A binder for this site has to cover a patch of greasy side chains without stranding the polar groups around it. The target is a helix-turn-helix transcriptional regulator from Actinomycetaceae. Its helices present leucines and tryptophans alongside charged residues, and a glycine-rich loop offers little to hold except backbone.

The target sequence is: MSFSTASGPDEAPEPYLLNAAQAAEFLSIKPGTLRTWRSQGRGPACVMISSRAVRYRVEDLKAWADALLVGGDRR

The starting binder is a 118-residue nanobody: QVQLVESGGGLVQAGGSLRLSCVVSGSDFLILAQGWYRQAPGKQRELVAAINFLGSTKYVDSVKGRFTISKDNAKKTVYLQMNSLKPEDTADYFCNLKIDTGGMINVWGQGTQVTVSS

A model of the two together, with the target as the first chain:
């Protein structure tokens, strides 16, 4: 049984998961920087699929960077 | 270790233009975002424009179409081009950086005054 009522570009890239190296490349930073941010409880949201496997959604990387545009704490 | 120096403020007639500059000095940090804030007498400081390290920008509605934030990574400088200035734009303008030095901190400049006469 199949059903299709799609309108618009179904073939457009969907948000997808990047590994840490790919995410660092997207942000133009060192991979170690993402690991450090994660260990400090800061940085982009991520998905831990195991104790050693982390993934980042592109939309979360962009959202994190955009959040930096709001007014900062005085300190 | 990190210092900001604003320049480019002054007195200008309504309808005129000014370009503010903010030069960043120091090393051993990653700049995550840069911005311009302003504070008029008796008012709270407000965001005017910001740009993150990916190049995305944000502007307060009252300046959209008139002000442009940009940066020059080689010169460690952020600019605010202010066109079609109005008396309401009169304020002290402050540069702000969000940087990573092993923790994220905000650094503020001393401010540069912009006065727009009618």
């Amino acid at each position: 049984m199949s059903f299709s009522t799609a309108s618009g570009p179904d073939e457009a890239p969907e948000p997808y998961l990047l590994n840490a190296a790919q995410a660092a490349e997207f942000l133009s930073i060192k991979p170690g920087t993402l690991r450090t941010w994660r260990s400090q409880g800061r940085g982009p949201a991520c998905v831990m699929i195991s104790s050693r496997a982390v993934r980042y959604r592109v939309e979360d990387l962009k959202a994190w960077a955009d959040a930096l545009l709001v007014g900062g704490d005085r300190r | 270790q990190v210092q900001l120096v604003e320049s480019g403020g002054g007195l200008v007639q309504a309808g005129g233009s000014l370009r503010l500059s903010c030069v960043v000095s120091g090393s051993d940090f990653l700049i995550l975002a840069q911005g311009w804030y302003r504070q008029a007498p008796g008012k709270q400081r407000e965001l005017v424009a910001a740009i993150n390290f990916l190049g995305s920008t944000k502007y307060v509605d009252s300046v959209k179409g008139r002000f442009t934030i940009s940066k020059d990574n080689a010169k460690k400088t952020v600019y605010l081009q202010m066109n079609s200035l109005k008396p309401e734009d009169t304020a002290d303008y402050f540069c702000n950086l969000k940087i990573d030095t092993g923790g994220m901190i905000n650094v503020w400049g001393q401010g540069t005054q912009v006065t727009v006469s009618s």

All structures and binding effects described here are computed, and none has been measured. Residues are numbered sequentially along each chain, without an antibody numbering scheme. Each step makes one replacement in the reference, meaning the best design so far, and is judged against it.

Introducing Ser56→Phe into the binder lowers its predicted affinity for the target. The serine, in CDR2, only grazes the target's Asp66 and Leu69. With phenylalanine there is no reliable model of the complex, so we can only infer that a large ring is hard to fit beside the acidic aspartate. The starting design remains the reference.

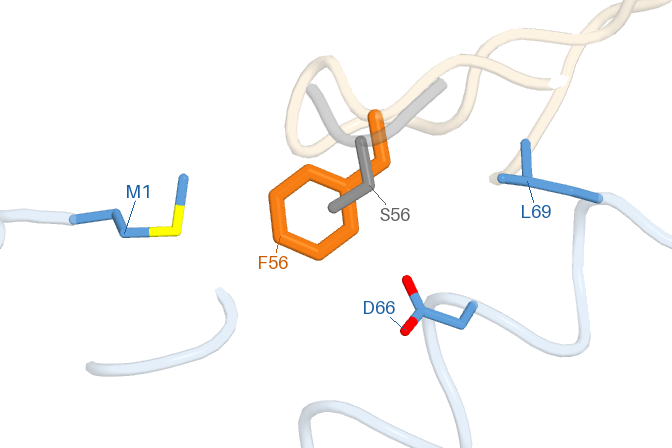
Ser56→Phe near the target's Asp66 and Leu69, with the old side chain in gray, the new one in orange and target residues in blue. Here and below, any dashes link polar atoms that lie close in one sampled model; the description keeps to bonds found in a majority of the models.

The Leu54→Phe variant is predicted to engage the target far less strongly than the reference does. This CDR2 leucine rests against the target's Leu27 and Ala65, whereas the variant finds no convincing way to dock. Both side chains are hydrophobic, which suggests that the trouble lies in the ring's size and rigidity. Leucine stays.

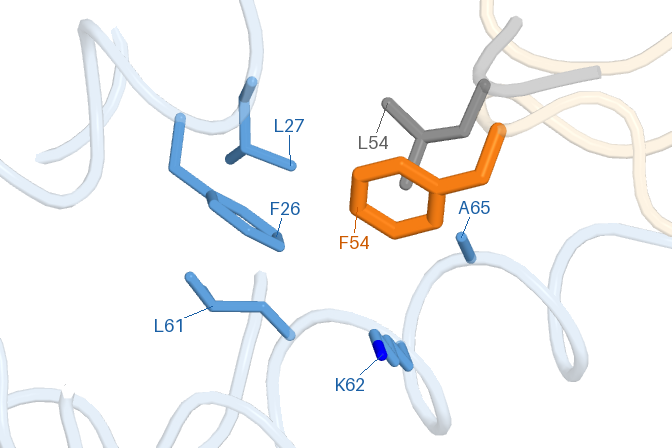
Leu54→Phe among the target's Phe26, Leu27, Lys62 and Ala65.

The binder bearing Asn106→Gln, in CDR3, is modelled to engage the target more tightly than the reference does. Asparagine hydrogen-bonds to the backbone of the target's Asp73, while the longer glutamine merely brushes its Gly71. Locally that looks like a loss, but the binder's Lys58 now meets the target's Val70, and the binder's Lys98 gains a hydrogen bond to the target backbone at Leu68. The benefit may therefore come from how the rest of the interface settles. Gln106 joins the reference.

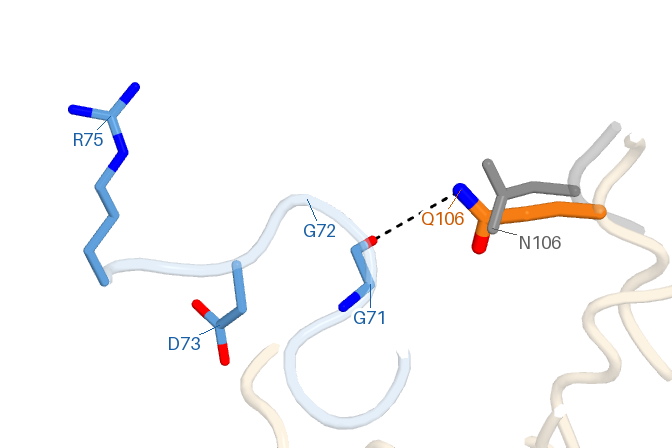
Asn106→Gln beside the target's Gly71, Gly72 and Asp73.

One would expect the Leu32→Lys variant to bind much more weakly than this new reference. Leu32, in CDR1, lies against the target's Trp37, and with lysine no dependable binding arrangement emerges. A likely reason is the cost of pulling a charged group out of water into largely hydrophobic surroundings. The replacement is dropped.

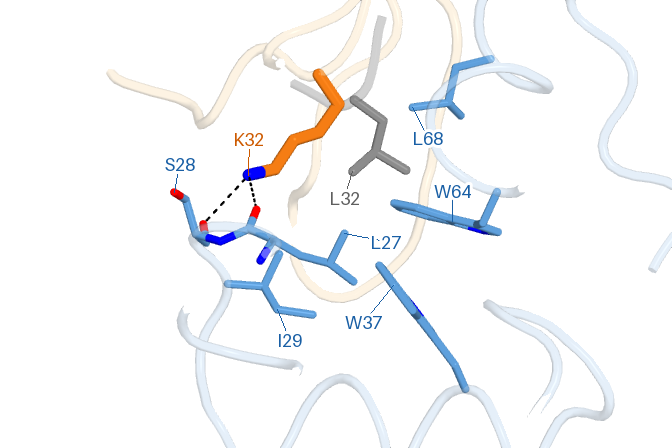
Leu32→Lys with the target's Leu27, Ile29, Trp37, Trp64 and Leu68.

Introducing Leu54→Val leaves the binder's computed affinity about the same. The shorter valine keeps leucine's contact with the target's Leu27 but no longer packs against its Ala65. A smaller aliphatic group appears to be enough here, though with no clear gain the reference keeps leucine.

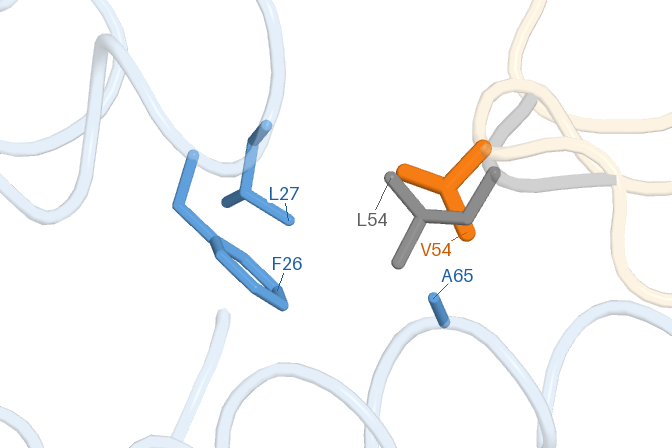
Leu54→Val next to the target's Phe26, Leu27 and Ala65.

The Ile51→Asp variant engages the target far less strongly than the reference in the prediction. Ile51, in CDR2, hardly reaches the target's Leu69, and the variant cannot be placed with confidence. So faint a contact does not explain so large a loss. The isoleucine may help support the nanobody's own loop, a job for which a charged aspartate is poorly suited, and it is retained.

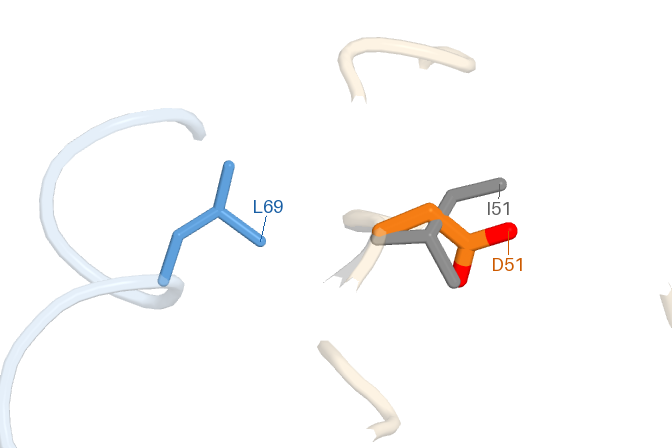
Ile51→Asp and the target's Leu69.

The binder bearing Ala33→Ser is predicted to hold the target less tightly than the reference does. This CDR1 alanine sits against the target's Leu68. Serine preserves the contact and adds a hydrogen bond to that leucine's backbone. A hydroxyl must give up bonds to water when it is buried, however, and the new bond presumably fails to repay that cost. Alanine stays.

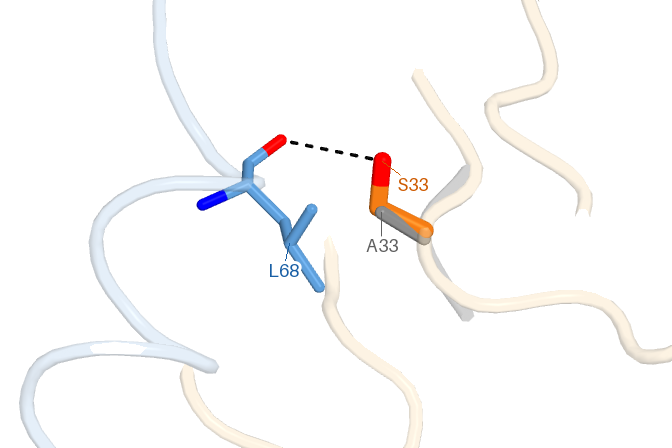
Ala33→Ser beside the target's Leu68.

One would expect the Leu54→Trp variant to bind far more weakly than the reference. Leucine's fit against the target's Leu27 and Ala65 gives way to a complex too uncertain to interpret. Taken with phenylalanine and valine, this suggests a space that accepts compact aliphatic groups but cannot house an aromatic ring. The reference is unchanged.

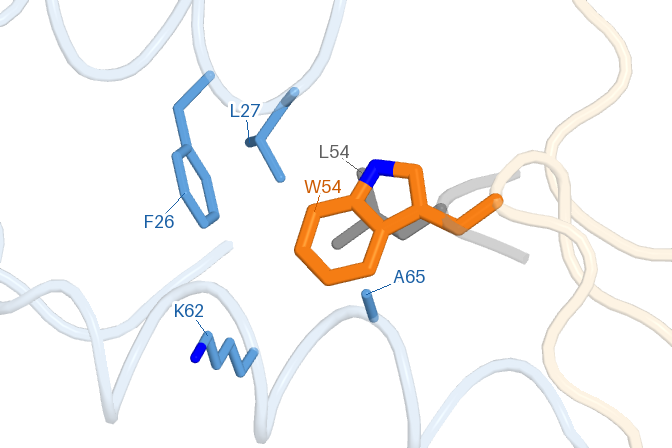
Leu54→Trp among the target's Phe26, Leu27, Lys62 and Ala65.

Introducing Leu32→Ile into the binder sharply decreases its predicted affinity. Leucine packs against the target's Trp37, while its isomer yields no trustworthy bound structure. Isoleucine branches closer to the backbone, which changes both its outline and the loop conformations it prefers. Since even this conservative replacement fails, the position seems to need leucine's shape as well as its hydrophobicity, and leucine is kept.

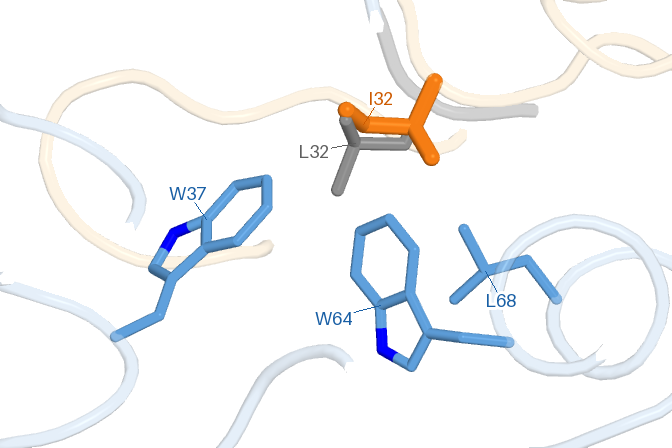
Leu32→Ile with the target's Trp37, Trp64 and Leu68.

The Leu54→Phe variant, now made with Gln106 in place, is again predicted to engage the target far less strongly than the reference. As before, leucine touches the target's Leu27 and Ala65, and phenylalanine leaves the docking unresolved. The change in CDR3 has apparently done nothing to make room for the ring, and the replacement is set aside.

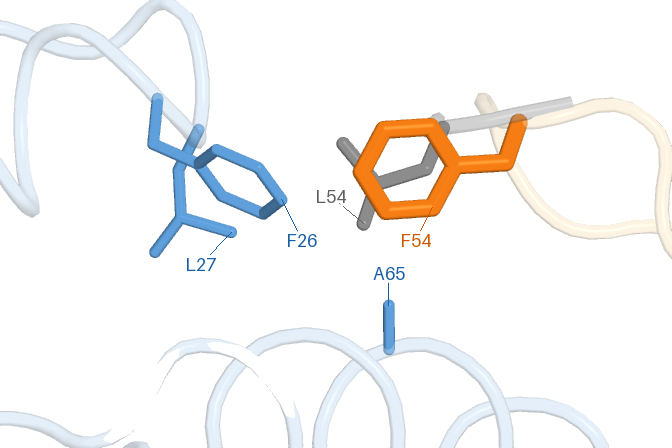
Leu54→Phe near the target's Phe26, Leu27 and Ala65.

The binder bearing Ser56→Lys is computed to engage the target less tightly than the reference does. In the current reference, serine hydrogen-bonds to the target's Asp66. Lysine forms a salt bridge with that aspartate and lies against both it and the target's Leu69, but the binder's Asn52 loses its own hydrogen bond to Asp66. The new charge pair seems to be a poor trade for the existing polar network, so serine remains.

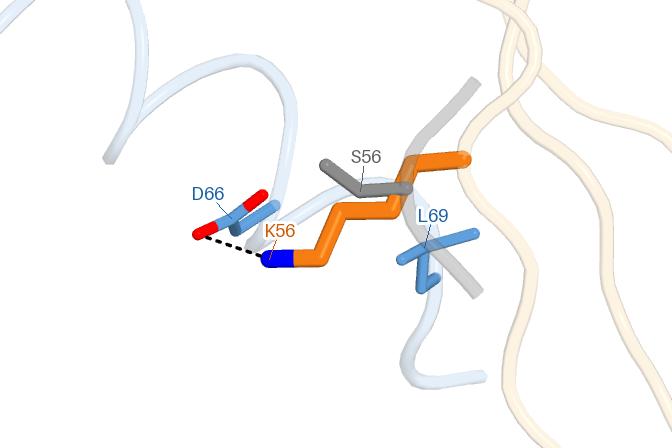
Ser56→Lys beside the target's Asp66 and Leu69.

One would expect the Gln106→Thr variant to bind more weakly than the reference. Glutamine makes only glancing contact with the target's Gly71, and threonine has no consistent contact with the target at all. That small difference explains little, although a short, branched side chain might alter how CDR3 sits. Gln106 is carried forward.

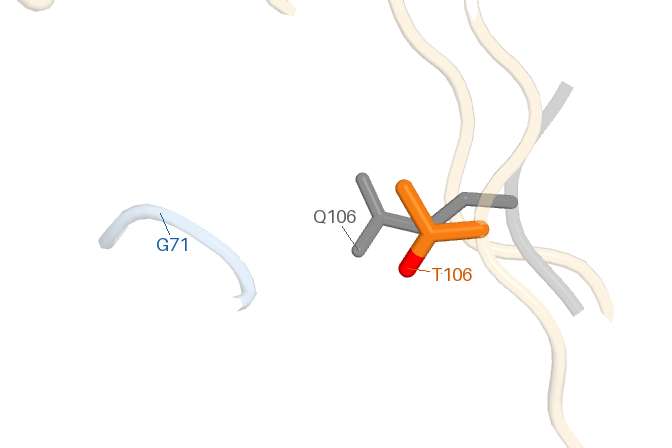
Gln106→Thr and the target's Gly71.

Introducing Asn52→His into CDR2 decreases the binder's modelled affinity. The asparagine hydrogen-bonds to the target's Asp66 and to the backbone of its Ala65, while nestling against Ala65 and Leu69. The histidine variant gives no reliable structure to compare. Its bulkier ring probably cannot reproduce the amide's bonding geometry in the same space, and the reference keeps asparagine.

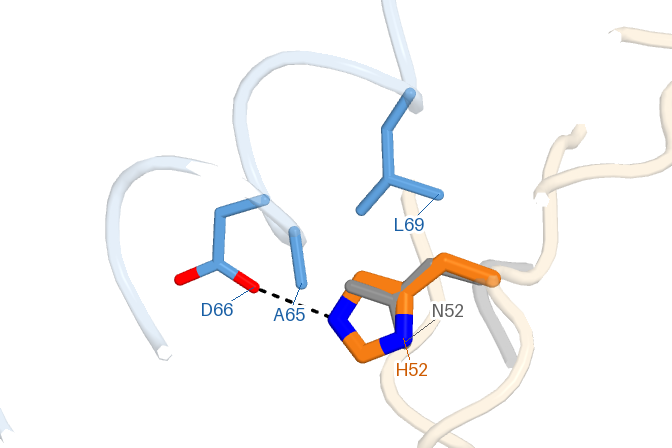
Asn52→His with the target's Ala65, Asp66 and Leu69.

The Asp100→Asn variant is predicted to engage the target far less strongly than the reference does. Asp100, in CDR3, leans on the target's Trp37, and the variant has no well-defined bound position. Asparagine is nearly the same size, so packing alone hardly accounts for the loss. The missing charge is a plausible cause, since this aspartate paired with the target's Arg42 in the starting design, though that salt bridge is not evident in the current reference. Aspartate stays.

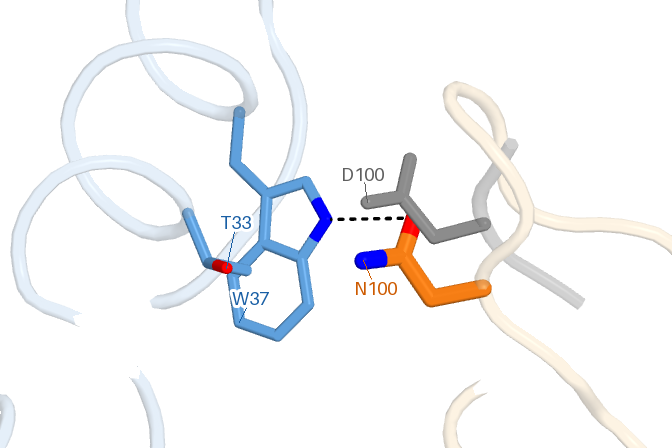
Asp100→Asn near the target's Thr33 and Trp37.

The binder bearing Ile51→Met is expected to engage the target about as tightly as the reference does. Either side chain just skims the target's Leu69. Tolerating methionine while rejecting aspartate fits the idea that this position needs hydrophobic bulk for the nanobody's own structure. The reference retains isoleucine.

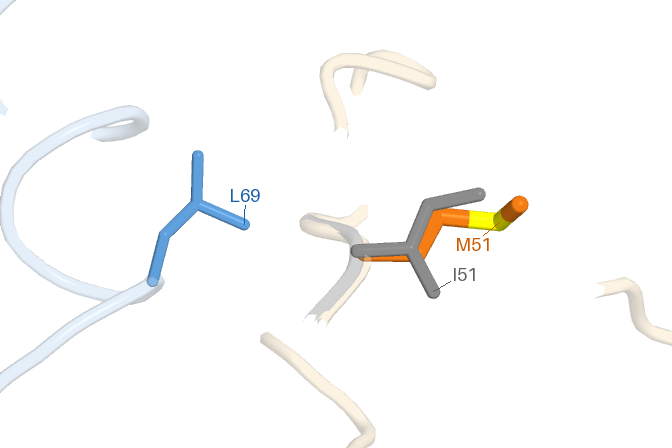
Ile51→Met and the target's Leu69.

One would expect the Leu54→Ile variant to bind more tightly than the reference. Isoleucine maintains the contacts with the target's Leu27 and Ala65 and also reaches its Lys62, while the binder's neighbouring Phe53 picks up the target's Ile29. Isoleucine branches as valine does but has an extra carbon, which may let it fill this space without the crowding of a ring. The reference now carries Ile54 along with Gln106.

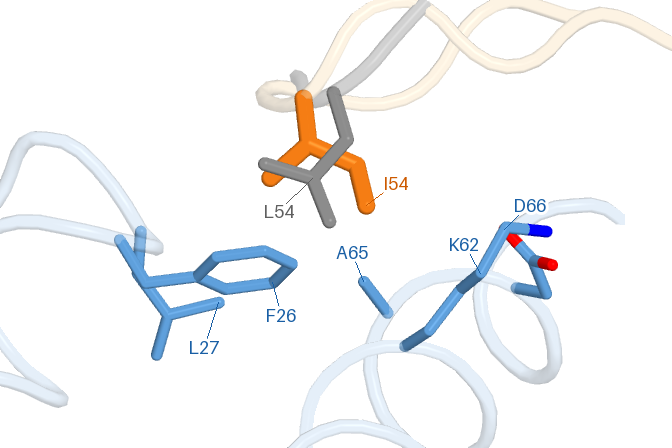
Leu54→Ile among the target's Phe26, Leu27, Lys62 and Ala65.

Introducing Ser56→Gly leaves predicted affinity essentially unchanged. Serine's hydrogen bond to the target's Asp66 disappears, and glycine scarcely meets that residue or the nearby Leu69. Elsewhere, the binder's Leu32 gains contact with the target's Trp64. The serine bond thus looks either dispensable or compensated, and after phenylalanine and lysine, small size seems the more important property. Serine stays in the reference.

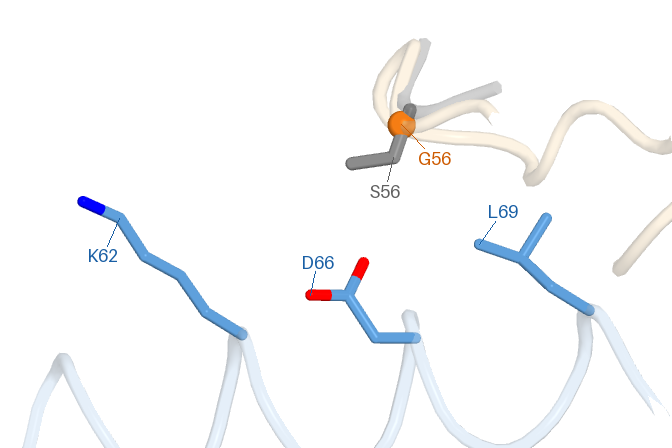
Ser56→Gly near the target's Lys62, Asp66 and Leu69.

The Asp100→Leu variant is computed to engage the target far less strongly than the reference does. In this reference, the aspartate hydrogen-bonds to the target's Trp37 and forms a salt bridge with its Arg42. A leucine side chain can do neither, and no credible complex emerges. Together with the asparagine result, this points to a need for the carboxylate, which is kept.

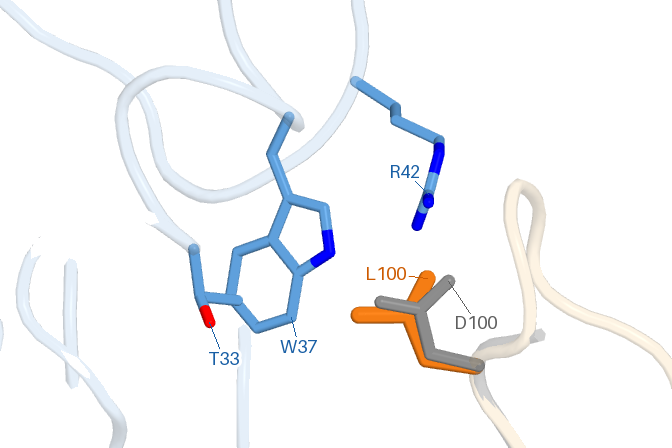
Asp100→Leu, with the variant overlaid on the earlier design's pose, beside the target's Thr33, Trp37 and Arg42.

The binder bearing Phe53→Leu is predicted to engage the target more tightly than the reference does. This CDR2 phenylalanine spreads across the target's Leu27, Ile29, Trp64, Ala65 and Leu68, of which leucine keeps only Leu27 and Trp64. The binder's Met104 also loses touch with the target's Leu68, while the binder's Ile54 gains the target's Phe26. The contacts alone do not explain the improvement, but a smaller, more flexible side chain may let the loop seat more comfortably. Leu53 enters the reference.

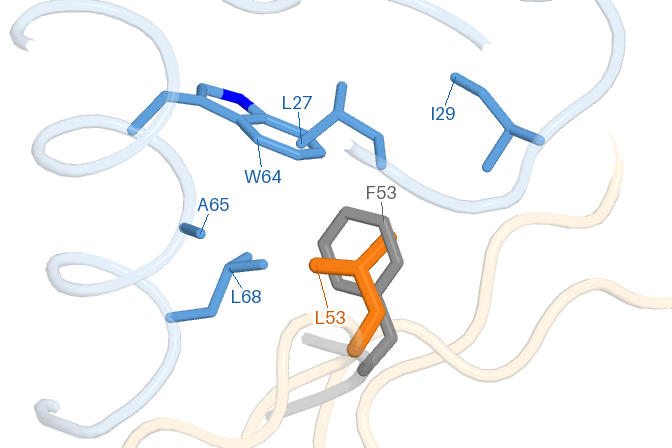
Phe53→Leu among the target's Leu27, Ile29, Trp64, Ala65 and Leu68.

The best design overall combines Phe53→Leu, Leu54→Ile and Asn106→Gln. It is predicted to bind far better than the starting nanobody, and its interface is modelled with confidence.

Its sequence is: QVQLVESGGGLVQAGGSLRLSCVVSGSDFLILAQGWYRQAPGKQRELVAAINLIGSTKYVDSVKGRFTISKDNAKKTVYLQMNSLKPEDTADYFCNLKIDTGGMIQVWGQGTQVTVSS

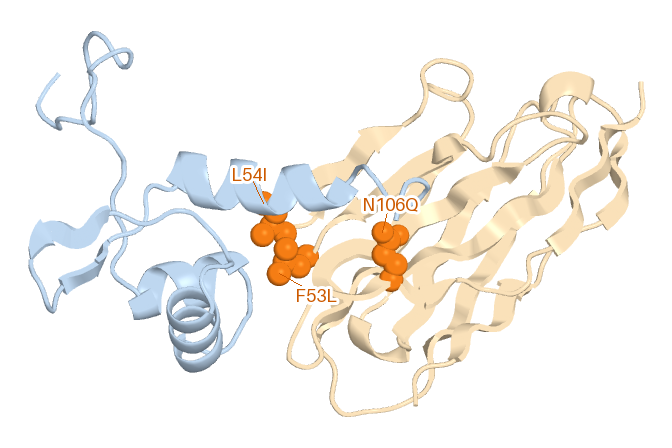
The whole final complex, with the target in pale blue, the binder in pale orange and the side chains that differ from the start as orange spheres.

Against this target, the predictions favor aliphatic side chains of the right shape on the hydrophobic patch. In CDR1, that means Leu32 against the target's Trp37 and Leu68, with a small, nonpolar Ala33 also on Leu68. In CDR2, it means Leu53 against the target's Leu27 and Trp64, and Ile54 against its Phe26, Leu27, Lys62 and Ala65. The binder's position 51 does best when it stays hydrophobic, despite hardly touching the target.

Around that core, they favor specific polar partners: the binder's Asn52 for the target's Asp66 and Ala65 backbone, and the binder's Asp100 for the target's Trp37 and Arg42. Binder position 56 suits a small residue, and 106 suits glutamine, perhaps indirectly. The replacements to avoid, by these predictions, are aromatic rings at 54, large side chains at 56, lysine or isoleucine at 32, serine at 33, aspartate at 51, histidine at 52, threonine at 106 and neutral residues at 100. An added hydrogen bond or salt bridge is no guarantee of tighter predicted binding here, and a side chain that fits can outperform one that touches more of the target.